# Side-chain choices in a nanobody against a DNA repair methyltransferase

The target was the methylated-DNA--protein-cysteine methyltransferase from Thermoprotei.

Target sequence: MDEEILYDVLEFIPMGYVTTYKALGKFLGINQRKVAYLLKNNKNPIIVPCHRVVMSNGELGGYTPYGKNFKKSLLESEGVKIVNGKVDKKCIIEDLSLLEKFY

Starting nanobody, numbered sequentially along the chain: QVQLVESGGGLVQAGGSLRLSCAASGRTLILNLVGWYRQAPGKQRELVAAISIFGGTEYGDFVKGRFTISRGNAKNTVYLQMNSLSVEDTAVYYCAALFLTPKRPPSTEIESMDYWGQGTQVTVSS

Folding the sequences together gives this model.
Amino acid sequence: MDEEILYDVLEFIPMGYVTTYKALGKFLGINQRKVAYLLKNNKNPIIVPCHRVVMSNGELGGYTPYGKNFKKSLLESEGVKIVNGKVDKKCIIEDLSLLEKFY
Amino acid sequence: QVQLVESGGGLVQAGGSLRLSCAASGRTLILNLVGWYRQAPGKQRELVAAISIFGGTEYGDFVKGRFTISRGNAKNTVYLQMNSLSVEDTAVYYCAALFLTPKRPPSTEIESMDYWGQGTQVTVSS
């Protein structure tokens, strides 16, 4: 239930943007450690864009099974700006209510 | 199969308040735009209020700030708080839901809704 809904919500994060473990946790009403656990267990990481989830400070975090370097490359190919190992704040959706503007 | 169940309708005196609830049977409404619609005898069904998956709301012009749509903590329920009711608010109130995807723009058009409830009667007496 939480896993399925989390994955569906991620599909709304547009290409060129990321969200955070904290923002997802707040939106779904679960702690961000559970968000991280569920994303690590994602069986379809290319279809479900869990690479679009980063830490609140903009650091990439992990990307199972492909690794952080692949996550960085994938995000940059989508138009996400990464400076000094951190995602540019303009690309970070910290409050999922702001997605309303895209939909 | 999604079934929407409305509750909270009934008889109330003018000036009174009611709170309607819409719940999906055994599942979440979190990825659904949910709307309340009403139909008075001899009139067409009309939008009362809608809430999007990210919290945006829309209200029918006649609401004039009297009604508030919200999502419940349980994620499977949407509420319509109706205050300052008048006789003109007497109608059958329907809950409807539209499952949203990134490819499917939100719409409050009656014809766009994927699921409808059976309706709950609201009767306002003078």
């Amino acid at each position: 239930m939480d896993e399925e809904i989390l994955y569906d919500v991620l599909e709304f994060i547009p290409m060129g943007y990321v969200t955070t473990y904290k923002a997802l946790g707040k939106f779904l009403g679960i702690n961000q450690r559970k968000v991280a656990y569920l994303l690590k267990n994602n069986k379809n990481p290319i279809i479900v864009p869990c690479h679009r989830v980063v830490m609140s400070n903009g650091e990439l975090g992990g990307y199972t099974p492909y690794g952080k370097n692949f996550k960085k490359s994938l995000l940059e190919s989508e138009g996400v700006k990464i400076v000094n190992g951190k995602v540019d704040k303009k690309c970070i959706i910290e409050d999922l209510s702001l997605l309303e503007k895209f939909y | 199969q999604v079934q929407l169940v409305e509750s909270g309708g009934g008889l109330v005196q003018a000036g009174g308040s009611l709170r309607l609830s819409c719940a999906a049977s055994g599942r979440t409404l979190i990825l659904n735009l949910v709307g309340w619609y009403r139909q008075a005898p001899g009139k067409q069904r009309e939008l009362v209020a809608a809430i999007s998956i990210f919290g945006g709301t829309e209200y029918g012009d006649f609401v004039k700030g009297r009604f508030t749509i919200s999502r419940g903590n349980a994620k499977n329920t949407v509420y319509l708080q109706m205050n300052s009711l008048s006789v003109e608010d007497t109608a059958v109130y329907y809950c409807a839901a539209l499952f949203l995807t990134p490819k499917r723009p939100p719409s409050t058009e009656i014809e766009s809704m994927d699921y409808w409830g059976q309706g709950t009667q609201v009767t306002v007496s003078s």

Every structure and binding outcome here came from prediction, and none was measured.

## 1. I to M at position 53

The binder's I53, in CDR2, rested against target F12. Judged against the parent (the best design so far), the methionine mutant's predicted hold was neither firmer nor looser. M53 met the same ring, suggesting that either hydrophobic side chain served, and I53 stayed.

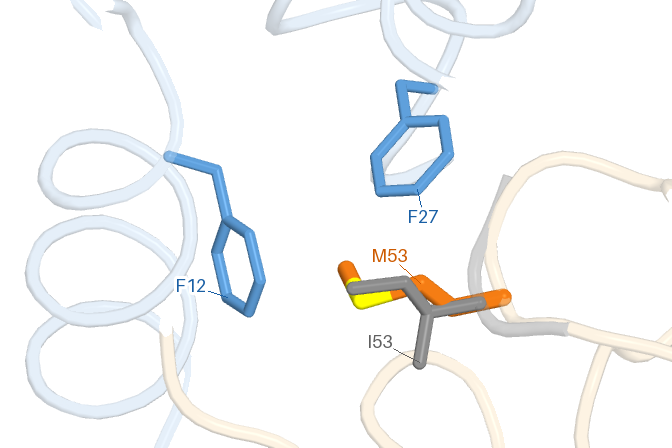
I to M at position 53, with the old side chain gray, the new one orange, and target F12 and F27 blue. Only one of the repeated predictions is pictured each time, with dashes for its possible hydrogen bonds; the text counts only contacts that most of the models share.

## 2. I to T at position 30 and L to I at position 31

In CDR1, I30 touched target I5 and F27, while L31 lay against target D8. The double mutant's predicted binding was weaker than the parent's. It had no reliable pose, so lost hydrophobic surface at 30 and altered branching at 31 both remained possible causes.

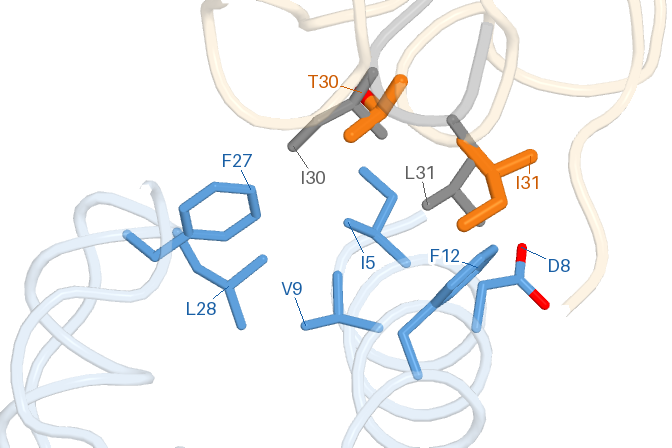
I to T at position 30 and L to I at position 31, near target I5, D8 and F27.

## 3. P to K at position 102

P102, in CDR3, nestled against target E11, F12 and Y103. Lysine weakened predicted binding. The mutant's placement was uncertain, but a flexible, charged chain plausibly suited the two aromatic rings less well than compact proline did.

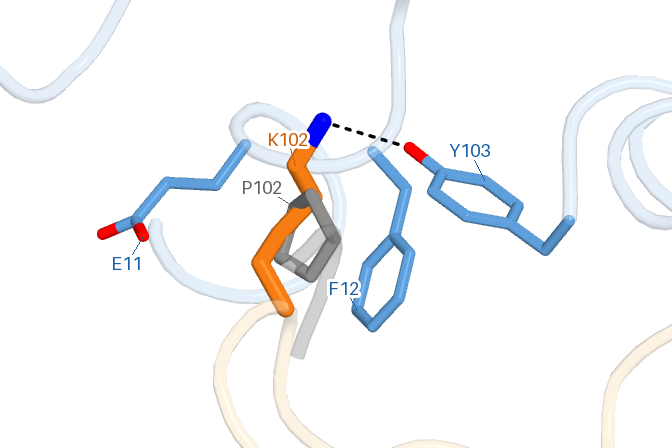
P to K at position 102, beside target E11, F12 and Y103.

## 4. T to M at position 28

The binder's T28, in CDR1, contacted target I5. With methionine, the modelled hold loosened. No dependable pose emerged, leaving no contacts to explain the loss.

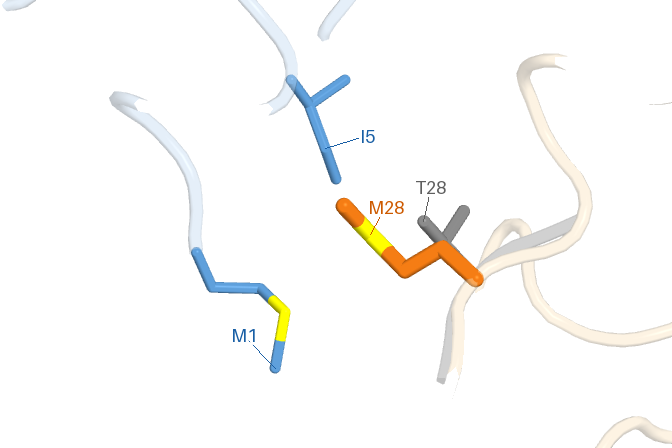
T to M at position 28, overlaid on the parent's pose near target M1 and I5.

## 5. S to N at position 52 and P to R at position 102

The binder's S52 hydrogen-bonded to target E100, and P102 sat against target E11, F12 and Y103. Predicted binding deteriorated, and the mutant could not be placed with confidence. The result echoed lysine at 102, although the mutation at 52 could also have contributed.

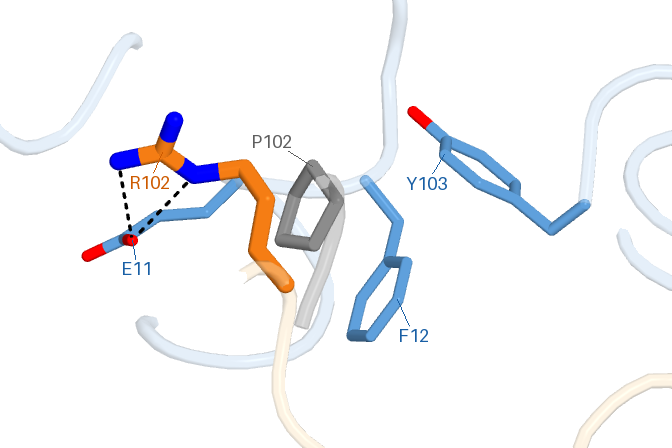
P to R at position 102, beside target E11, F12 and Y103.

## 6. L to Y at position 100

L100, in CDR3, only grazed target F12. When tyrosine was modelled, the stability of the complex was about the same. Y100 made fuller contact with that ring to no evident benefit, so the starting design remained the parent.

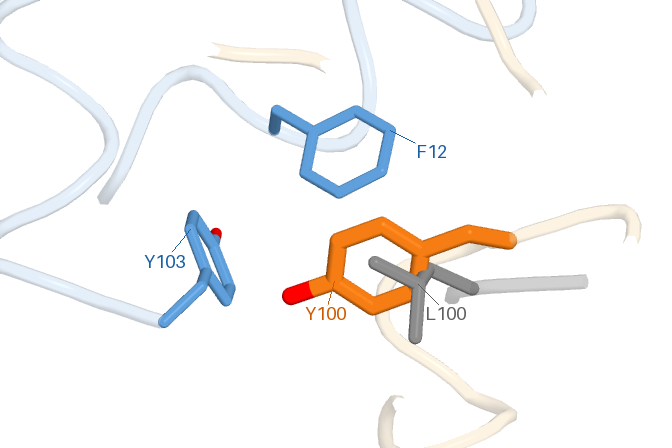
L to Y at position 100, near target F12 and Y103.

## 7. L to K at position 31

The binder's L31 leaned on target D8. Compared with the parent, the lysine mutant had a looser predicted hold, and its pose was unresolved. Despite the nearby acid, this position may have needed a nonpolar side chain more than an opposite charge.

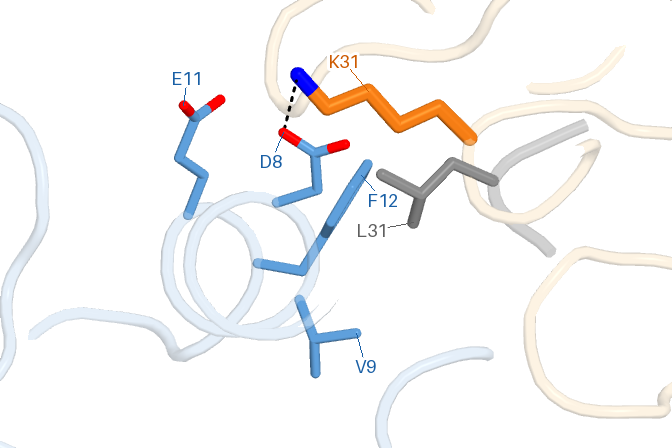
L to K at position 31, near target D8, V9, E11 and F12.

## 8. L to M at position 100

The parent's L100 made only glancing contact with target F12. In the methionine mutant, predicted binding was far stronger, and it became the new parent.

M100 merely brushed target F12 and Y103. Elsewhere, binder F54 traded target S97 for Y103, binder K75 reached target F27, and binder S52 lost its hydrogen bond to target E100. Unbranched, flexible methionine may have let the interface settle as leucine and tyrosine could not, but its own contacts did not explain so large a gain.

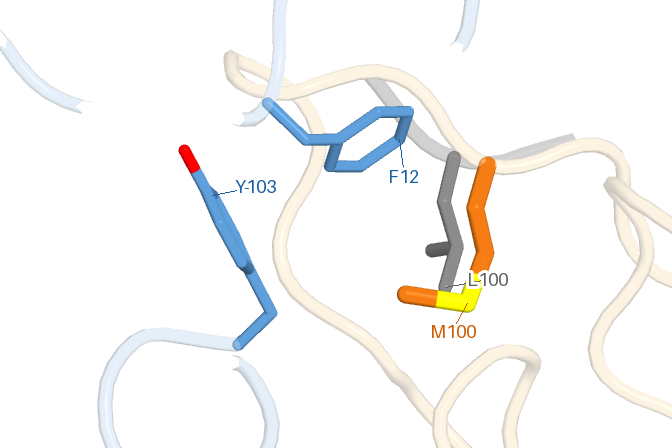
L to M at position 100, near target F12 and Y103.

## 9. T to R at position 28 and P to R at position 106

In this parent, T28 scarcely reached target I5, and P106 in CDR3 lay against target Y103. Together, the mutations improved predicted binding, and both were carried forward.

R28 formed a salt bridge with target D2 and a hydrogen bond to the backbone of target L28. R106 kept the contact with target Y103 and formed a salt bridge with target E100, which also gained hydrogen bonds from binder S52 and the backbone of binder G56. Long, positive side chains probably suited these acidic patches, though neither mutation could be credited alone.

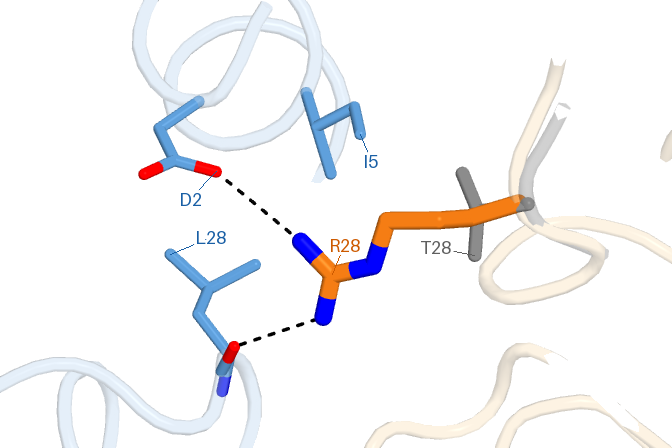
T to R at position 28, near target D2, I5 and L28.

## 10. R to L at position 106

The binder's R106 paired with target E100 and touched target Y103. With leucine, the predicted hold loosened sharply. L106 found no stable partner, and binder K75 lost a hydrogen bond to the backbone of target F27. This single mutation suggested that arginine's charge and reach mattered, and R106 stayed.

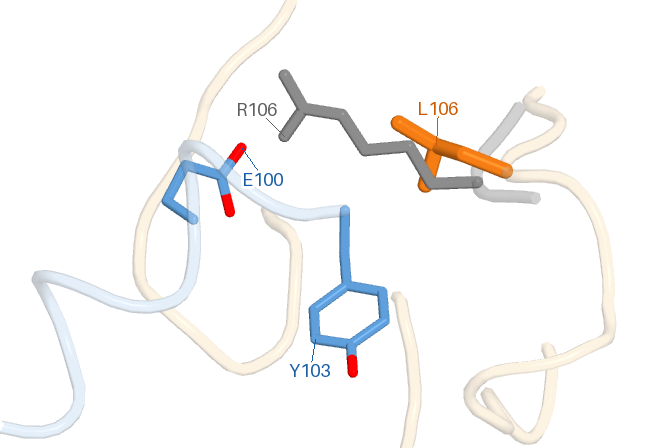
R to L at position 106, near target E100 and Y103.

## 11. L to Y at position 31 and G to N at position 55

The parent's L31 contacted target I5, D8 and V9, while G55 in CDR2 skimmed target E100. Predicted binding deteriorated greatly.

Y31 hydrogen-bonded to the backbone of target I5 and still touched I5 and D8, but not V9. N55 made no lasting contact. Binder F54 gained target S97, but binder I30 lost target F27 and L28, and binder R28 lost its hydrogen bond to the target backbone. The bulky tyrosine may have displaced CDR1, though its effect could not be separated from that of N55.

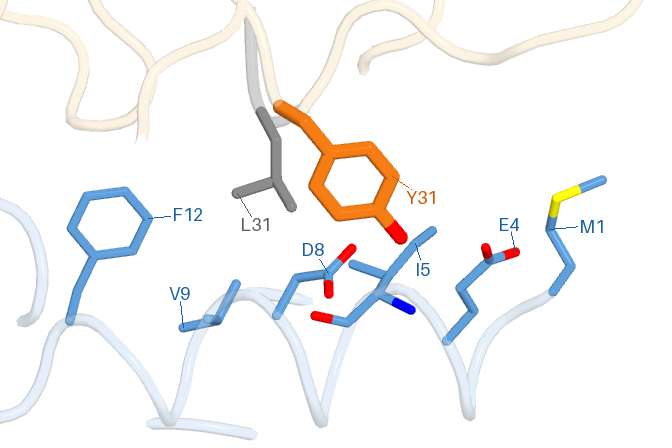
L to Y at position 31, near target I5, D8, V9 and F12.

## 12. I to P at position 53

The binder's I53 still rested on target F12. When proline was modelled, the complex was stabilized, and this mutant became the parent.

P53 itself only brushed target F27, but binder L31 gained target F12 and F27. Binder F54 exchanged target L96 for S97, and binder K75 let go of target F27. Proline's benefit was probably indirect, perhaps restraining CDR2 or leaving L31 room to reach the aromatic rings.

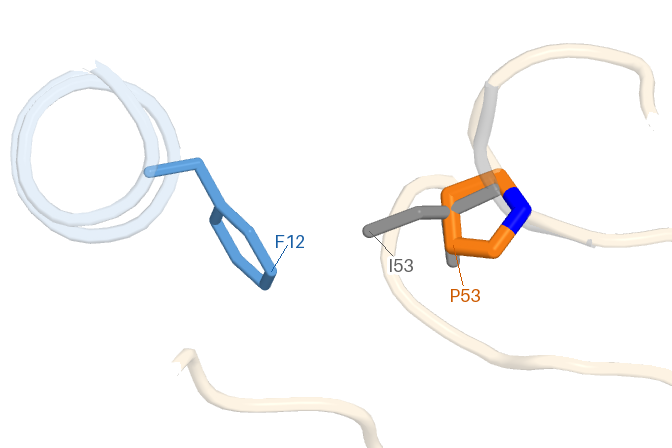
I to P at position 53, near target F12.

## 13. R to N at position 27 and F to T at position 54

The binder's R27, in CDR1, formed salt bridges with target E4 and D8. Its F54, in CDR2, lay among target F12, F27, S97, L99 and E100. Judged against the parent, the mutant's predicted hold was far looser, and no trustworthy pose emerged. Losing the charge, the large aromatic surface, or both could have been responsible.

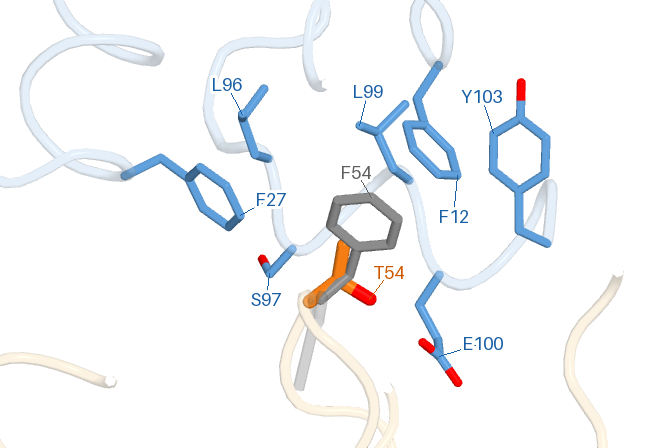
F to T at position 54, overlaid on the parent's pose near target F12, F27, S97, L99 and E100.

## 14. P to V at position 53 and P to G at position 105

The binder's P53 lightly touched target F27, while P105 in CDR3 had no consistent contact. In this mutant, predicted binding was weaker than in the parent.

The new residues matched the old in their contacts. However, binder L31 lost target F12 and F27, even as binder F54, K75 and R106 gained target L96, F27 and Y103, respectively. This fitted a role for proline in shaping the loops, without showing which proline mattered.

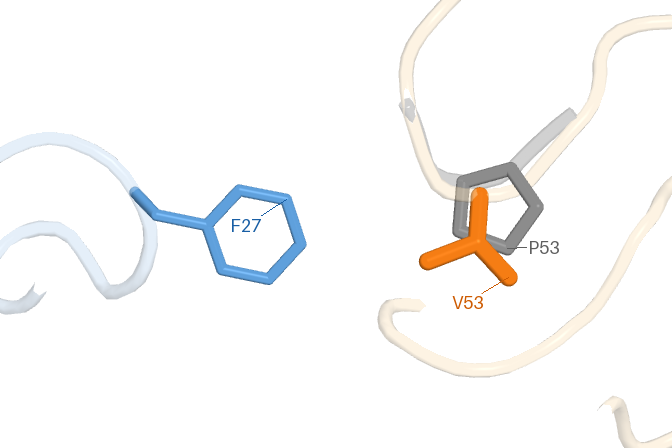
P to V at position 53, near target F27.

## 15. R to T at position 28 and M to Q at position 100

The binder's R28 engaged target D2, I5 and the L28 backbone, and its M100 now sat against target F12. With both mutations, the modelled hold loosened.

T28 kept only target I5, and Q100 hardly reached target F12. Binder I30 lost target I5 and binder G56 lost its hydrogen bond, although binder F54 gained target L96. The missing salt bridge and a polar amide beside an aromatic ring were both plausible costs.

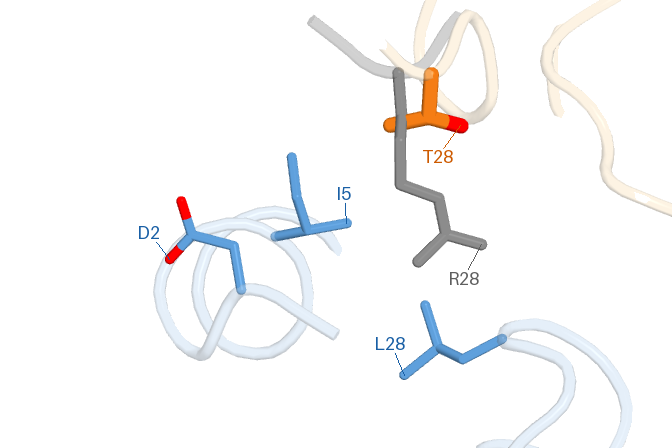
R to T at position 28, near target D2, I5 and L28.

## 16. L to H at position 31 and P to A at position 102

The binder's L31 touched target D8, V9, F12 and F27, and its P102 met target E11, F12 and Y103. Predicted binding deteriorated severely, leaving the pose uncertain. Histidine added polarity and alanine removed a rigid ring, so either might have disrupted hydrophobic packing.

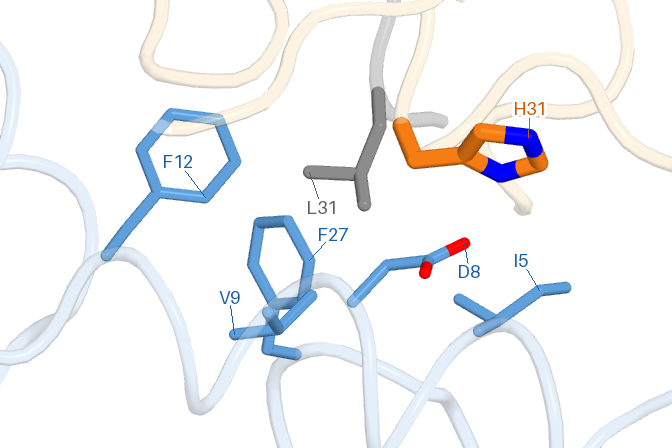
L to H at position 31, near target D8, V9, F12 and F27.

## 17. L to F at position 31

The parent's L31 again lay against target D8, V9, F12 and F27. When phenylalanine was modelled, the complex was strongly destabilized.

F31 touched target I5, D8, V9 and F12, but not F27, which binder K75 picked up. Binder R28 lost its salt bridge and its hydrogen bond to the target backbone, and binder I30 lost target L28. Hydrophobicity was apparently not enough, as the larger ring seemed to push its CDR1 neighbours out of place.

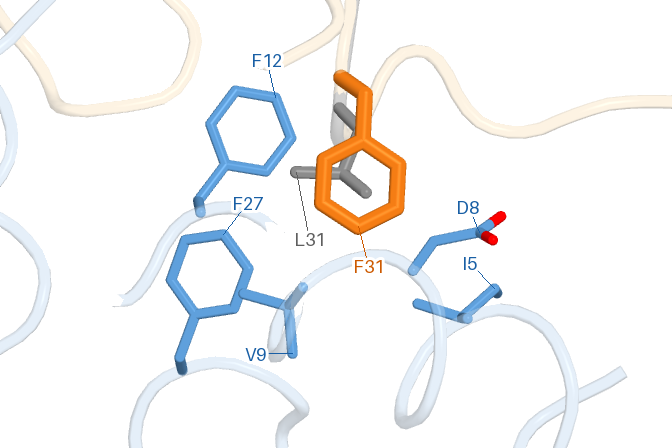
L to F at position 31, near target I5, D8, V9, F12 and F27.

## The best design and what the predictions favored

The best design came from mutant 12 and was predicted to bind far better than the start. It carried T to R at position 28, I to P at position 53, L to M at position 100 and P to R at position 106.

Final sequence: QVQLVESGGGLVQAGGSLRLSCAASGRRLILNLVGWYRQAPGKQRELVAAISPFGGTEYGDFVKGRFTISRGNAKNTVYLQMNSLSVEDTAVYYCAALFMTPKRPRSTEIESMDYWGQGTQVTVSS

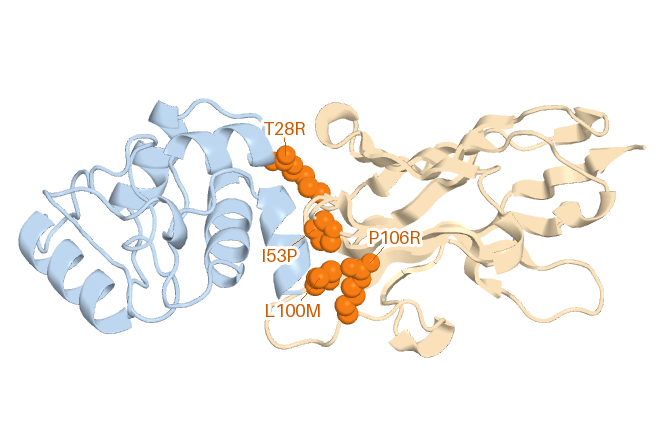
The final complex, with the target pale blue, the binder pale orange, and side chains that differ from the start as orange spheres.

The predictions favored a hydrophobic centre on this largely helical site, with binder I30, L31, F54, M100 and P102 covering the area around target F12 and F27. Leucine beat every alternative at 31, although only lysine and phenylalanine were tested alone. Methionine did best at 100, and proline at 53 and 102. The case for isoleucine at 30 and an aromatic ring at 54 rested on contacts and paired mutations.

Around that centre, the predictions favored arginines facing acids: binder R27 at target E4 and D8, R28 at target D2, and R106 at target E100, which also accepted hydrogen bonds from binder S52 and the G56 backbone. Of these, only R106 was tested in isolation. The changes to avoid, by these predictions, were a charge or a bulky ring at 31, a long positive side chain at 102, and removal of the flanking salt bridges.